# Editing a nanobody against an anti-sigma-factor antagonist

Target, an anti-sigma-factor antagonist from Gammaproteobacteria: MTIKISGRFDFSKHQDFINAYKAYPKGEMGFVVDLAEAEYMDSSAMGMLLQLREHSSKVKDSVVLANGNDAINEILKIANFGKLFLIK

Starting nanobody, numbered sequentially along its chain: QVQLQESGGGLVQAGGSLTLSCAVSGLVSDIVLTGWFRQAPGKEREFVAAIKSRDGSTYYTDSVKGRFTISRDNAKNTVFLQMNSLKPEDTAVYYCAARSVEIDTPPSVAENYAYWGQGTQVTVSS

Predicted complex (target, then binder):
């Protein structure tokens, strides 16, 4: 399942982000978060990604963070998210 | 964050027309999909139509195809539902709904919409 983020990835998207995946059974799905059109990401978005991982099958490849710009990828690198997510 | 306000409902004779409006305010640049749902007395809420912000792609439930047109005025942050050839079966409260993430699930899934208006009554008399 793919969740595409455009513009700001912050707490303003929290409810729509949860609604996208909560109907699916826990631990049975993988997710792609497509960041190709994301322009901004903050610490609340990182928490939302961790919550999505808890809902997924919890293996490294169960949540893919894709197509982030340089600023976003730097944030992911500083947070060491490559240990928890597949970043491509 | 995002507020939705419907207007344009009312009483109309069968065969007539109405235009519903949904004014979107707040963080409007974050909205990726806006849609209309309706609920008749004693029935479950059902999908009517939706429009994507990105490319203007439209979706309709089968019972309204050819009669209803959804459109958007980006300058006014307003989504419209033009309802033509109205039938008594179209009588319902019409709700505007919106979401700020793009997902693979159909636009007809009400649970995927975080933002809802208060609704506007449409009554079609025979």

All structures and binding effects here are computed predictions, not laboratory measurements.

## CDR1 and CDR3

Trial 1. The binder's Ser29, in CDR1, has no stable contact with the target. How does S29P affect the bound state?

Result: It is predicted to be stabilised, and S29P is kept. Pro29 makes no lasting contact either, but neighbouring Asp30 now meets the target's Gly7 and hydrogen-bonds to its Arg8 backbone. Proline may help by stiffening the loop.

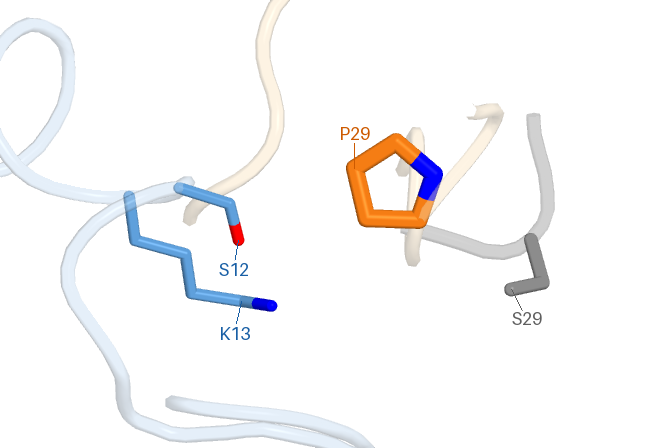
S29P near the target's Ser12 and Lys13, with the old side chain gray, the new one orange and target residues blue. Only one of the repeated predictions is pictured each time, with dashes for its possible hydrogen bonds; the text counts only contacts that most of the models share.

Trial 2. Val101, in CDR3, rests against the target's Ile3, Lys13 and Asp16. What does V101I do to binding?

Result: It strengthens predicted binding and is carried forward. Isoleucine touches the same residues, while Asp30 leaves the target's Gly7. The extra carbon may better fill the space between the target's strand and helix.

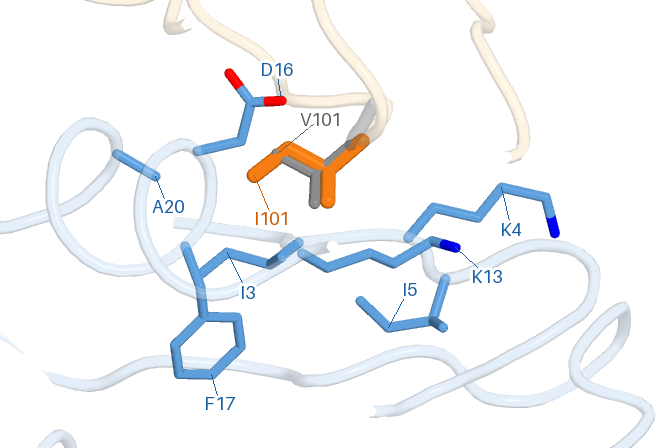
V101I among the target's Ile3, Lys13, Asp16 and Phe17.

Trial 3. In CDR3, Ile103 contacts the target's Met1, Ile3 and Ala20, and Asn112 grazes its Asp16, Asn19 and Ala20. Should we expect I103L with N112Q to boost binding?

Result: Yes, a large boost is predicted, and both edits join the running best. Leu103 keeps the target's Ile3 and Ala20, and the longer Gln112 hydrogen-bonds to the Ala20 backbone. The binder's Asp104 gains contact with Met1 and a hydrogen bond to Thr2. Better shape and reach are plausible causes, but this trial cannot divide the credit.

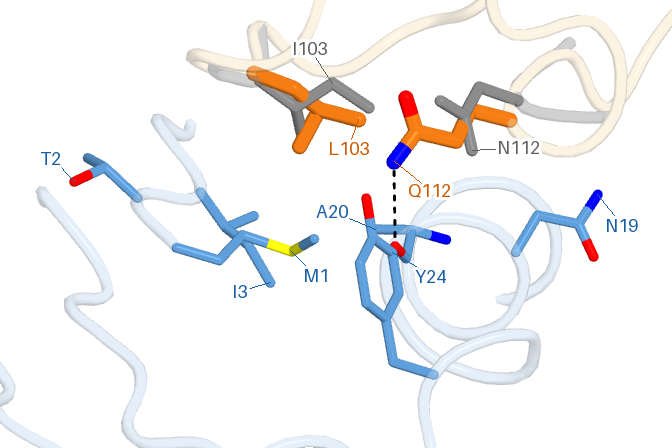
I103L and N112Q beside the target's Met1, Ile3, Asn19 and Ala20.

Trial 4. Gln112 hydrogen-bonds to the target's Ala20 backbone. How does Q112Y rate as a modification?

Result: Very harmful to predicted binding, so Gln112 stays. Tyrosine contacts the target's Met1, Asn19 and Ala20 and hydrogen-bonds to its Tyr24. However, the backbone bond goes, and the binder's Asp104 loses much of its hold on Met1 and Thr2. The ring may crowd that end of the strand.

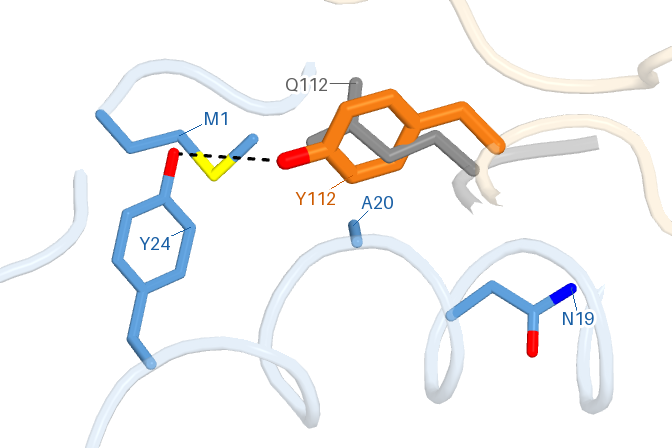
Q112Y with the target's Met1, Asn19, Ala20 and Tyr24.

## CDR2 and the target's charged residues

Trial 5. Arg54, in CDR2, forms a salt bridge with the target's Glu37. Ser100, in CDR3, touches its Lys13 and hydrogen-bonds to its Asp16 through both backbone and side chain. Is binding preserved, improved or reduced following R54E with S100G?

Result: Preserved, by prediction, and the running best stands. The salt bridge disappears, Gly100 keeps only the backbone bond, and the binder's Ala114 and Tyr115 lose hydrogen bonds. New packing by Ile101 and Leu103 may compensate.

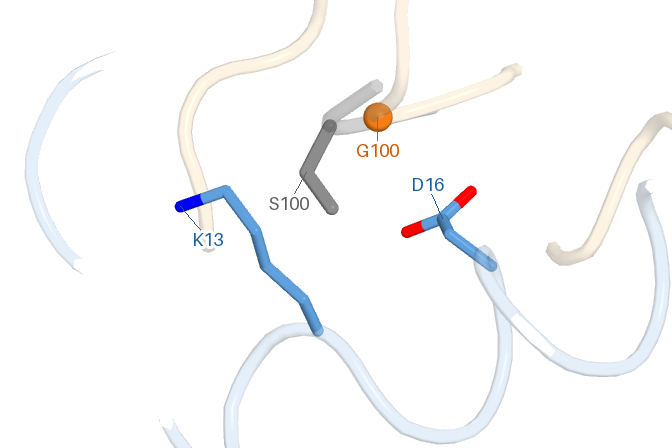
S100G next to the target's Lys13 and Asp16.

Trial 6. Arg54 still pairs with the target's Glu37. Is binding preserved in the R54S variant?

Result: Yes, it is essentially preserved in the model, and the edit is not adopted. Serine finds no partner. The salt bridge seems to add little, perhaps because the target's nearby Lys4 repels arginine.

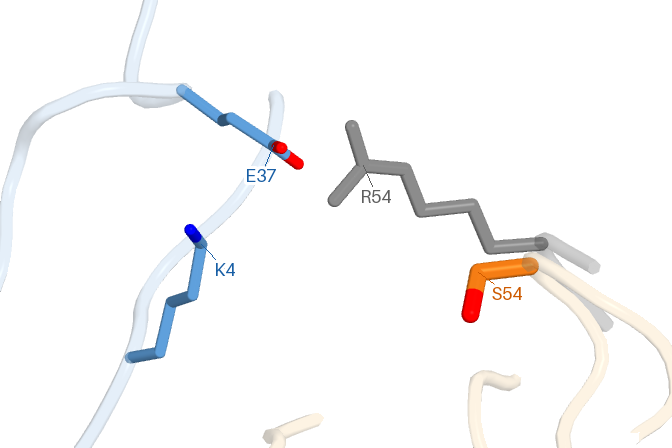
R54S near the target's Lys4 and Glu37.

## The Ile3–Ala20 patch and its surroundings

Trial 7. Leu103 lies against the target's Ile3 and Ala20, and Tyr115, also in CDR3, hydrogen-bonds to its Ser12 backbone. How do L103P and Y115E affect the bound state?

Result: It is predicted to be greatly destabilised, and both are discarded. The model cannot place the binder reliably, so there are no contacts to interpret. Proline could distort the loop, or glutamate could repel the target's Asp16.

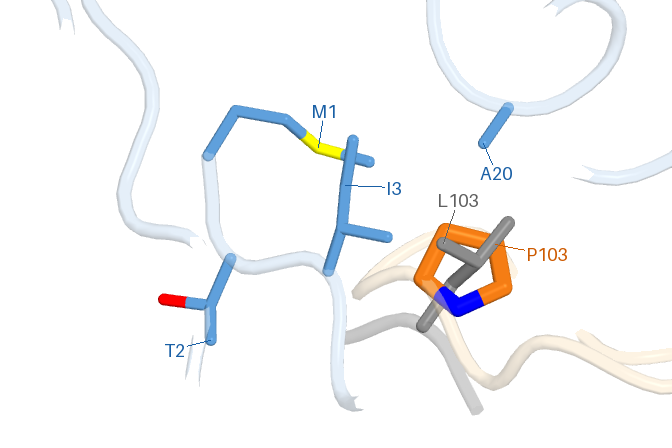
L103P by the target's Met1, Thr2, Ile3 and Ala20.

Trial 8. Val28, in CDR1, makes no lasting target contact. What does V28I do to binding?

Result: Nothing notable; predicted binding holds steady, and the running best is unchanged. Isoleucine only brushes the target's Ser12, probably too lightly to matter.

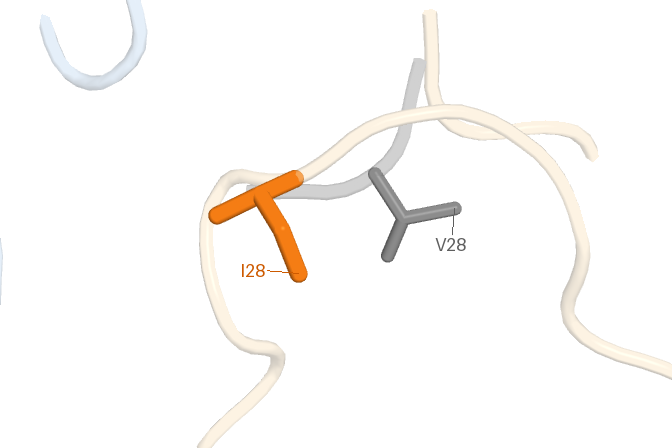
V28I, with no target residue close enough to draw.

Trial 9. Arg54 pairs with the target's Glu37, and Leu103 covers its Ile3 and Ala20. Should we expect R54S with L103I to boost binding?

Result: No, a decline is predicted, and neither is kept. Ser54 makes no contact, and Ile103 trades the target's Ile3 for Met1. Since R54S alone was neutral, L103I is the likely cause: leucine, branching farther from the backbone, seems to fit better.

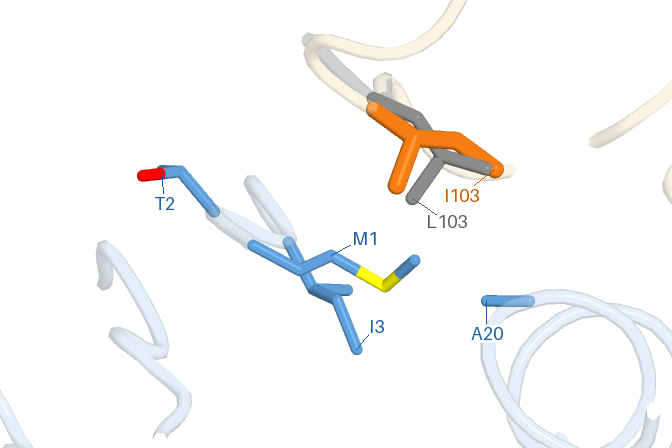
L103I against the target's Met1, Ile3 and Ala20.

Trial 10. Leu103 sits on the target's Ile3 and Ala20, while Tyr113, in CDR3, skims its Asp16 and Asn19. How do L103F and Y113R rate together?

Result: Very harmful to predicted binding, and both are dropped. No trustworthy bound arrangement emerges. Phenylalanine may be too bulky, but the arginine could equally be responsible.

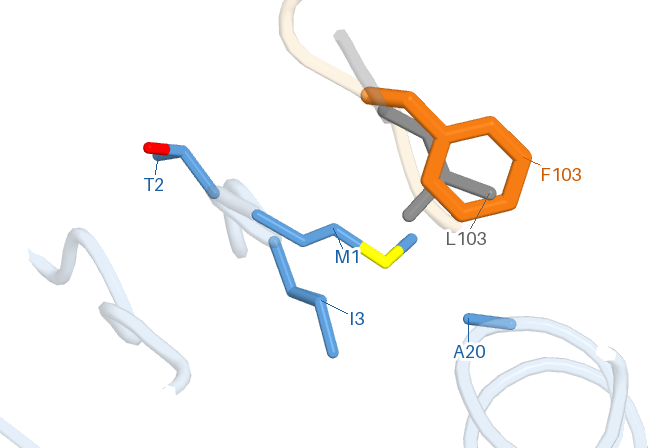
L103F near the target's Ile3 and Ala20.

Trial 11. Ala98, in CDR3, lightly touches the target's Asp16, and Leu103 contacts its Ile3 and Ala20. Is binding preserved, improved or reduced following A98S with L103W?

Result: Sharply reduced, by prediction, so the running best stays. Ser98 has no stable contact. Tryptophan spreads over the target's Met1, Asp16, Asn19 and Ala20 but leaves Ile3, and the binder's Gln112 loses its hydrogen bond. An oversized ring could explain this, though A98S is not tested separately.

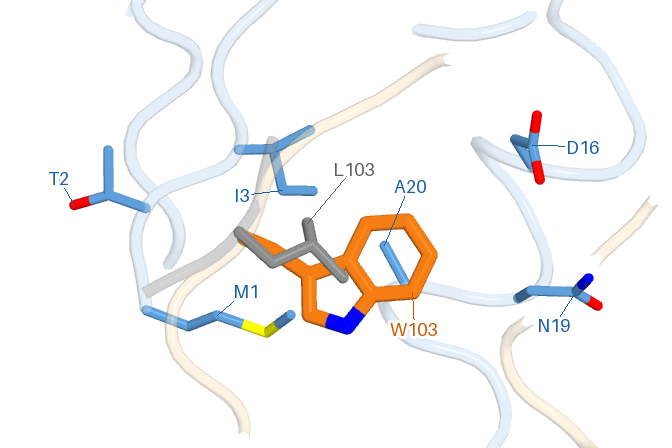
L103W among the target's Met1, Ile3, Asp16, Asn19 and Ala20.

Trial 12. Gln112 bonds to the target's Ala20 backbone. Ala114, in CDR3, lies against its Gln15 and Asp16, with a backbone hydrogen bond to the latter. Is binding preserved in the Q112D, A114S variant?

Result: No, the model shows a large reduction, and neither edit survives. Ser114 hydrogen-bonds to the target's Gln15 backbone, Asp16 and Asn19, but Asp112 only grazes the helix. Losing the Ala20 bond and placing negative charge near Asp16 may outweigh those gains, although the serine could also contribute to the decline.

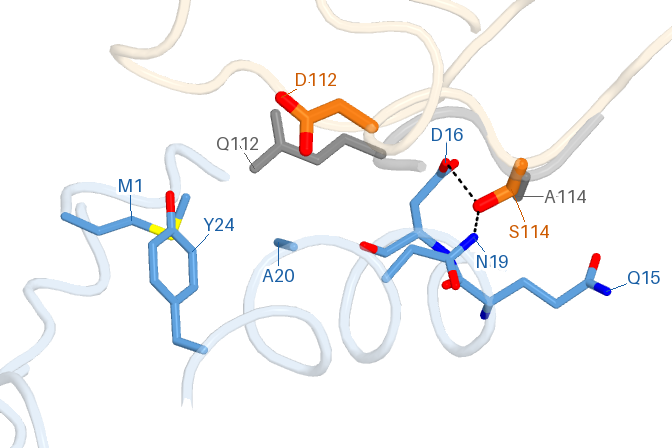
Q112D and A114S along the target's Gln15, Asp16, Asn19 and Ala20.

## The target's first strand and the Ser12 region

Trial 13. Asp104, in CDR3, contacts the target's Met1 and Thr2, hydrogen-bonding to the threonine's backbone and side chain. How does D104A affect the bound state?

Result: It is predicted to be strongly destabilised, so Asp104 remains. Alanine scarcely reaches the target's Thr2 and has no side-chain oxygen to accept hydrogen bonds, which probably loosens CDR3 from the strand.

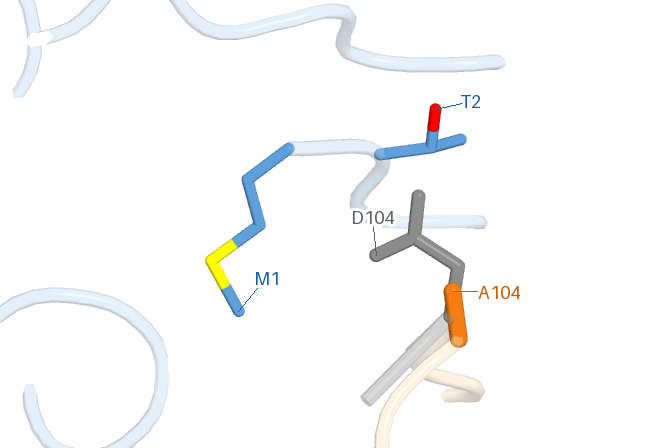
D104A beside the target's Met1 and Thr2.

Trial 14. In CDR1, Val28 has no stable contact, and Asp30 only brushes the target's Ser6, Gly7, Arg8 and Lys13. What do V28I and D30S do to binding?

Result: They strengthen predicted binding and enter the running best. Ile28 grazes the target's Ser12, Ser30 makes no lasting contact, and Asp104 gains a backbone-to-backbone bond with the target's Thr2. V28I alone was neutral, which points to D30S or the combination. The local contacts do not explain the gain.

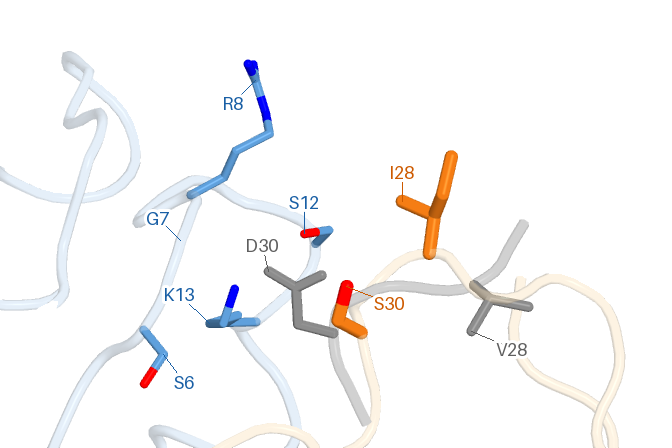
V28I and D30S near the target's Ser6, Gly7, Arg8, Ser12 and Lys13.

Trial 15. Leu103 rests on the target's Ile3 and Ala20. Should we expect L103P alone to boost binding?

Result: No, a steep decline is predicted, and leucine stays. The binder again has no reliable placement, so proline alone could account for trial 7. It probably sacrifices hydrophobic reach and constrains the backbone beside the target's strand.

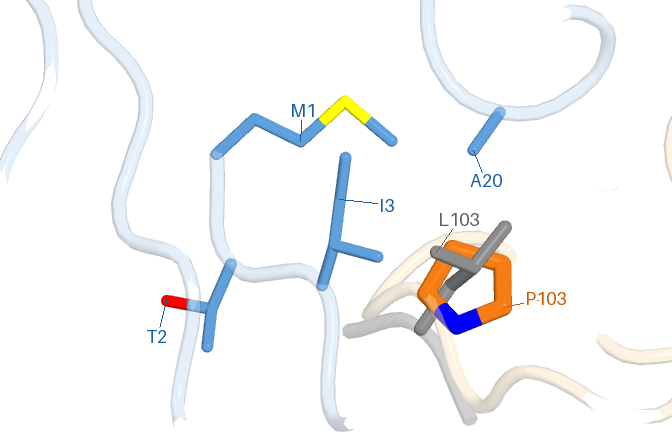
L103P next to the target's Thr2, Ile3 and Ala20.

Trial 16. Asp104 touches the target's Met1 and hydrogen-bonds to its Thr2 backbone and side chain. How does D104E rate?

Result: Very harmful to predicted binding, and it is set aside. Glutamate still touches both residues and bonds to the Thr2 backbone, but the backbone pairing and the bond to the threonine's side chain vanish. With charge unchanged, the extra length probably spoils the geometry.

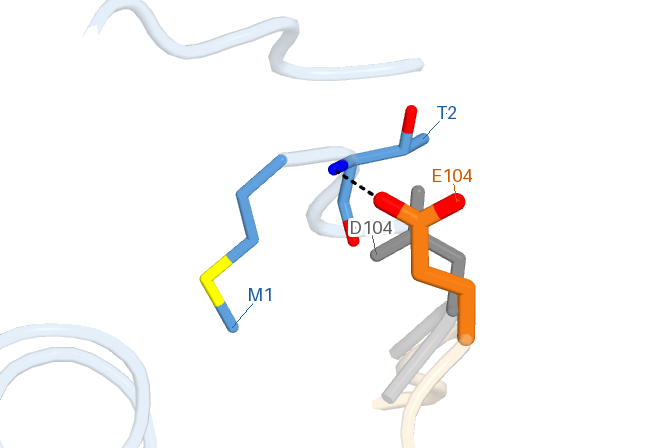
D104E with the target's Met1 and Thr2.

Trial 17. Pro29 now rests against the target's Ser12, and Tyr115 skims its Ser12 and Asp16. Is binding preserved, improved or reduced following P29L with Y115H?

Result: Reduced, by prediction, and neither is kept. His115 hydrogen-bonds to the target's Asp16, but Leu29 loses Ser12 and the binder's Ser100 leaves Lys13. Lost loop stiffness would fit trial 1, though either edit could be responsible.

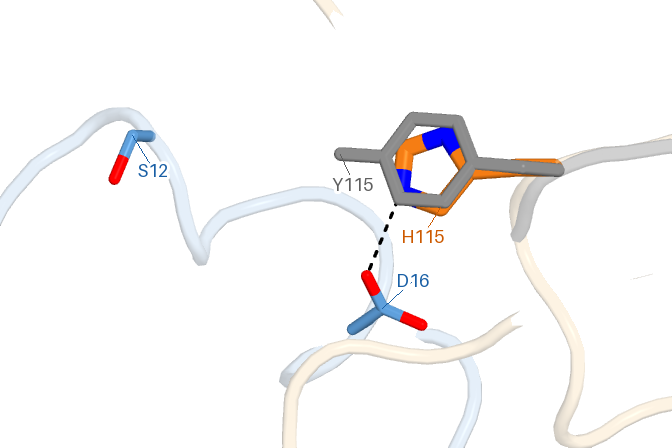
Y115H near the target's Ser12 and Asp16.

## What this target wants

The overall best, from trial 14, carries V28I, S29P, D30S, V101I, I103L and N112Q. Its modelled interface is confident, and it is predicted to bind far better than the start.

Final sequence: QVQLQESGGGLVQAGGSLTLSCAVSGLIPSIVLTGWFRQAPGKEREFVAAIKSRDGSTYYTDSVKGRFTISRDNAKNTVFLQMNSLKPEDTAVYYCAARSIELDTPPSVAEQYAYWGQGTQVTVSS

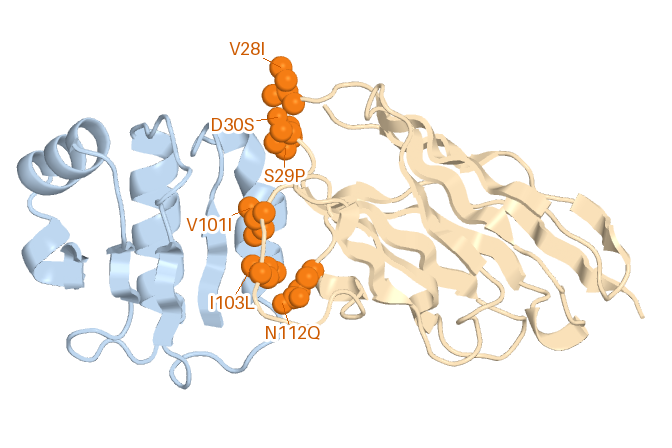
The final complex, with the target pale blue, the binder pale orange and side chains that differ from the start as orange spheres.

The predictions favor a CDR3 that holds the target's first strand and neighbouring helix together. On the strand, the binder's Glu102 pairs backbones with Lys4, and Asp104 supplies a short hydrogen-bonding side chain for Thr2. Between strand and helix, medium aliphatic side chains fare best: isoleucine at 101, and leucine at 103 against Ile3 and Ala20. On the helix, the binder's Gln112 has the reach to bond to the Ala20 backbone, while Ser100 and Ala114 bond to Asp16.

In CDR1, the predictions favor Pro29 and the Ile28–Ser30 combination, whereas the CDR2 salt bridge appears dispensable. They argue against proline at 103, tyrosine at 112, and shortening or lengthening Asp104. Aromatics at 103 and aspartate at 112 are also suspect, though tested only in pairs. New contacts are a poor guide when they come at the cost of the hold on the target's Thr2, Ile3 or Ala20.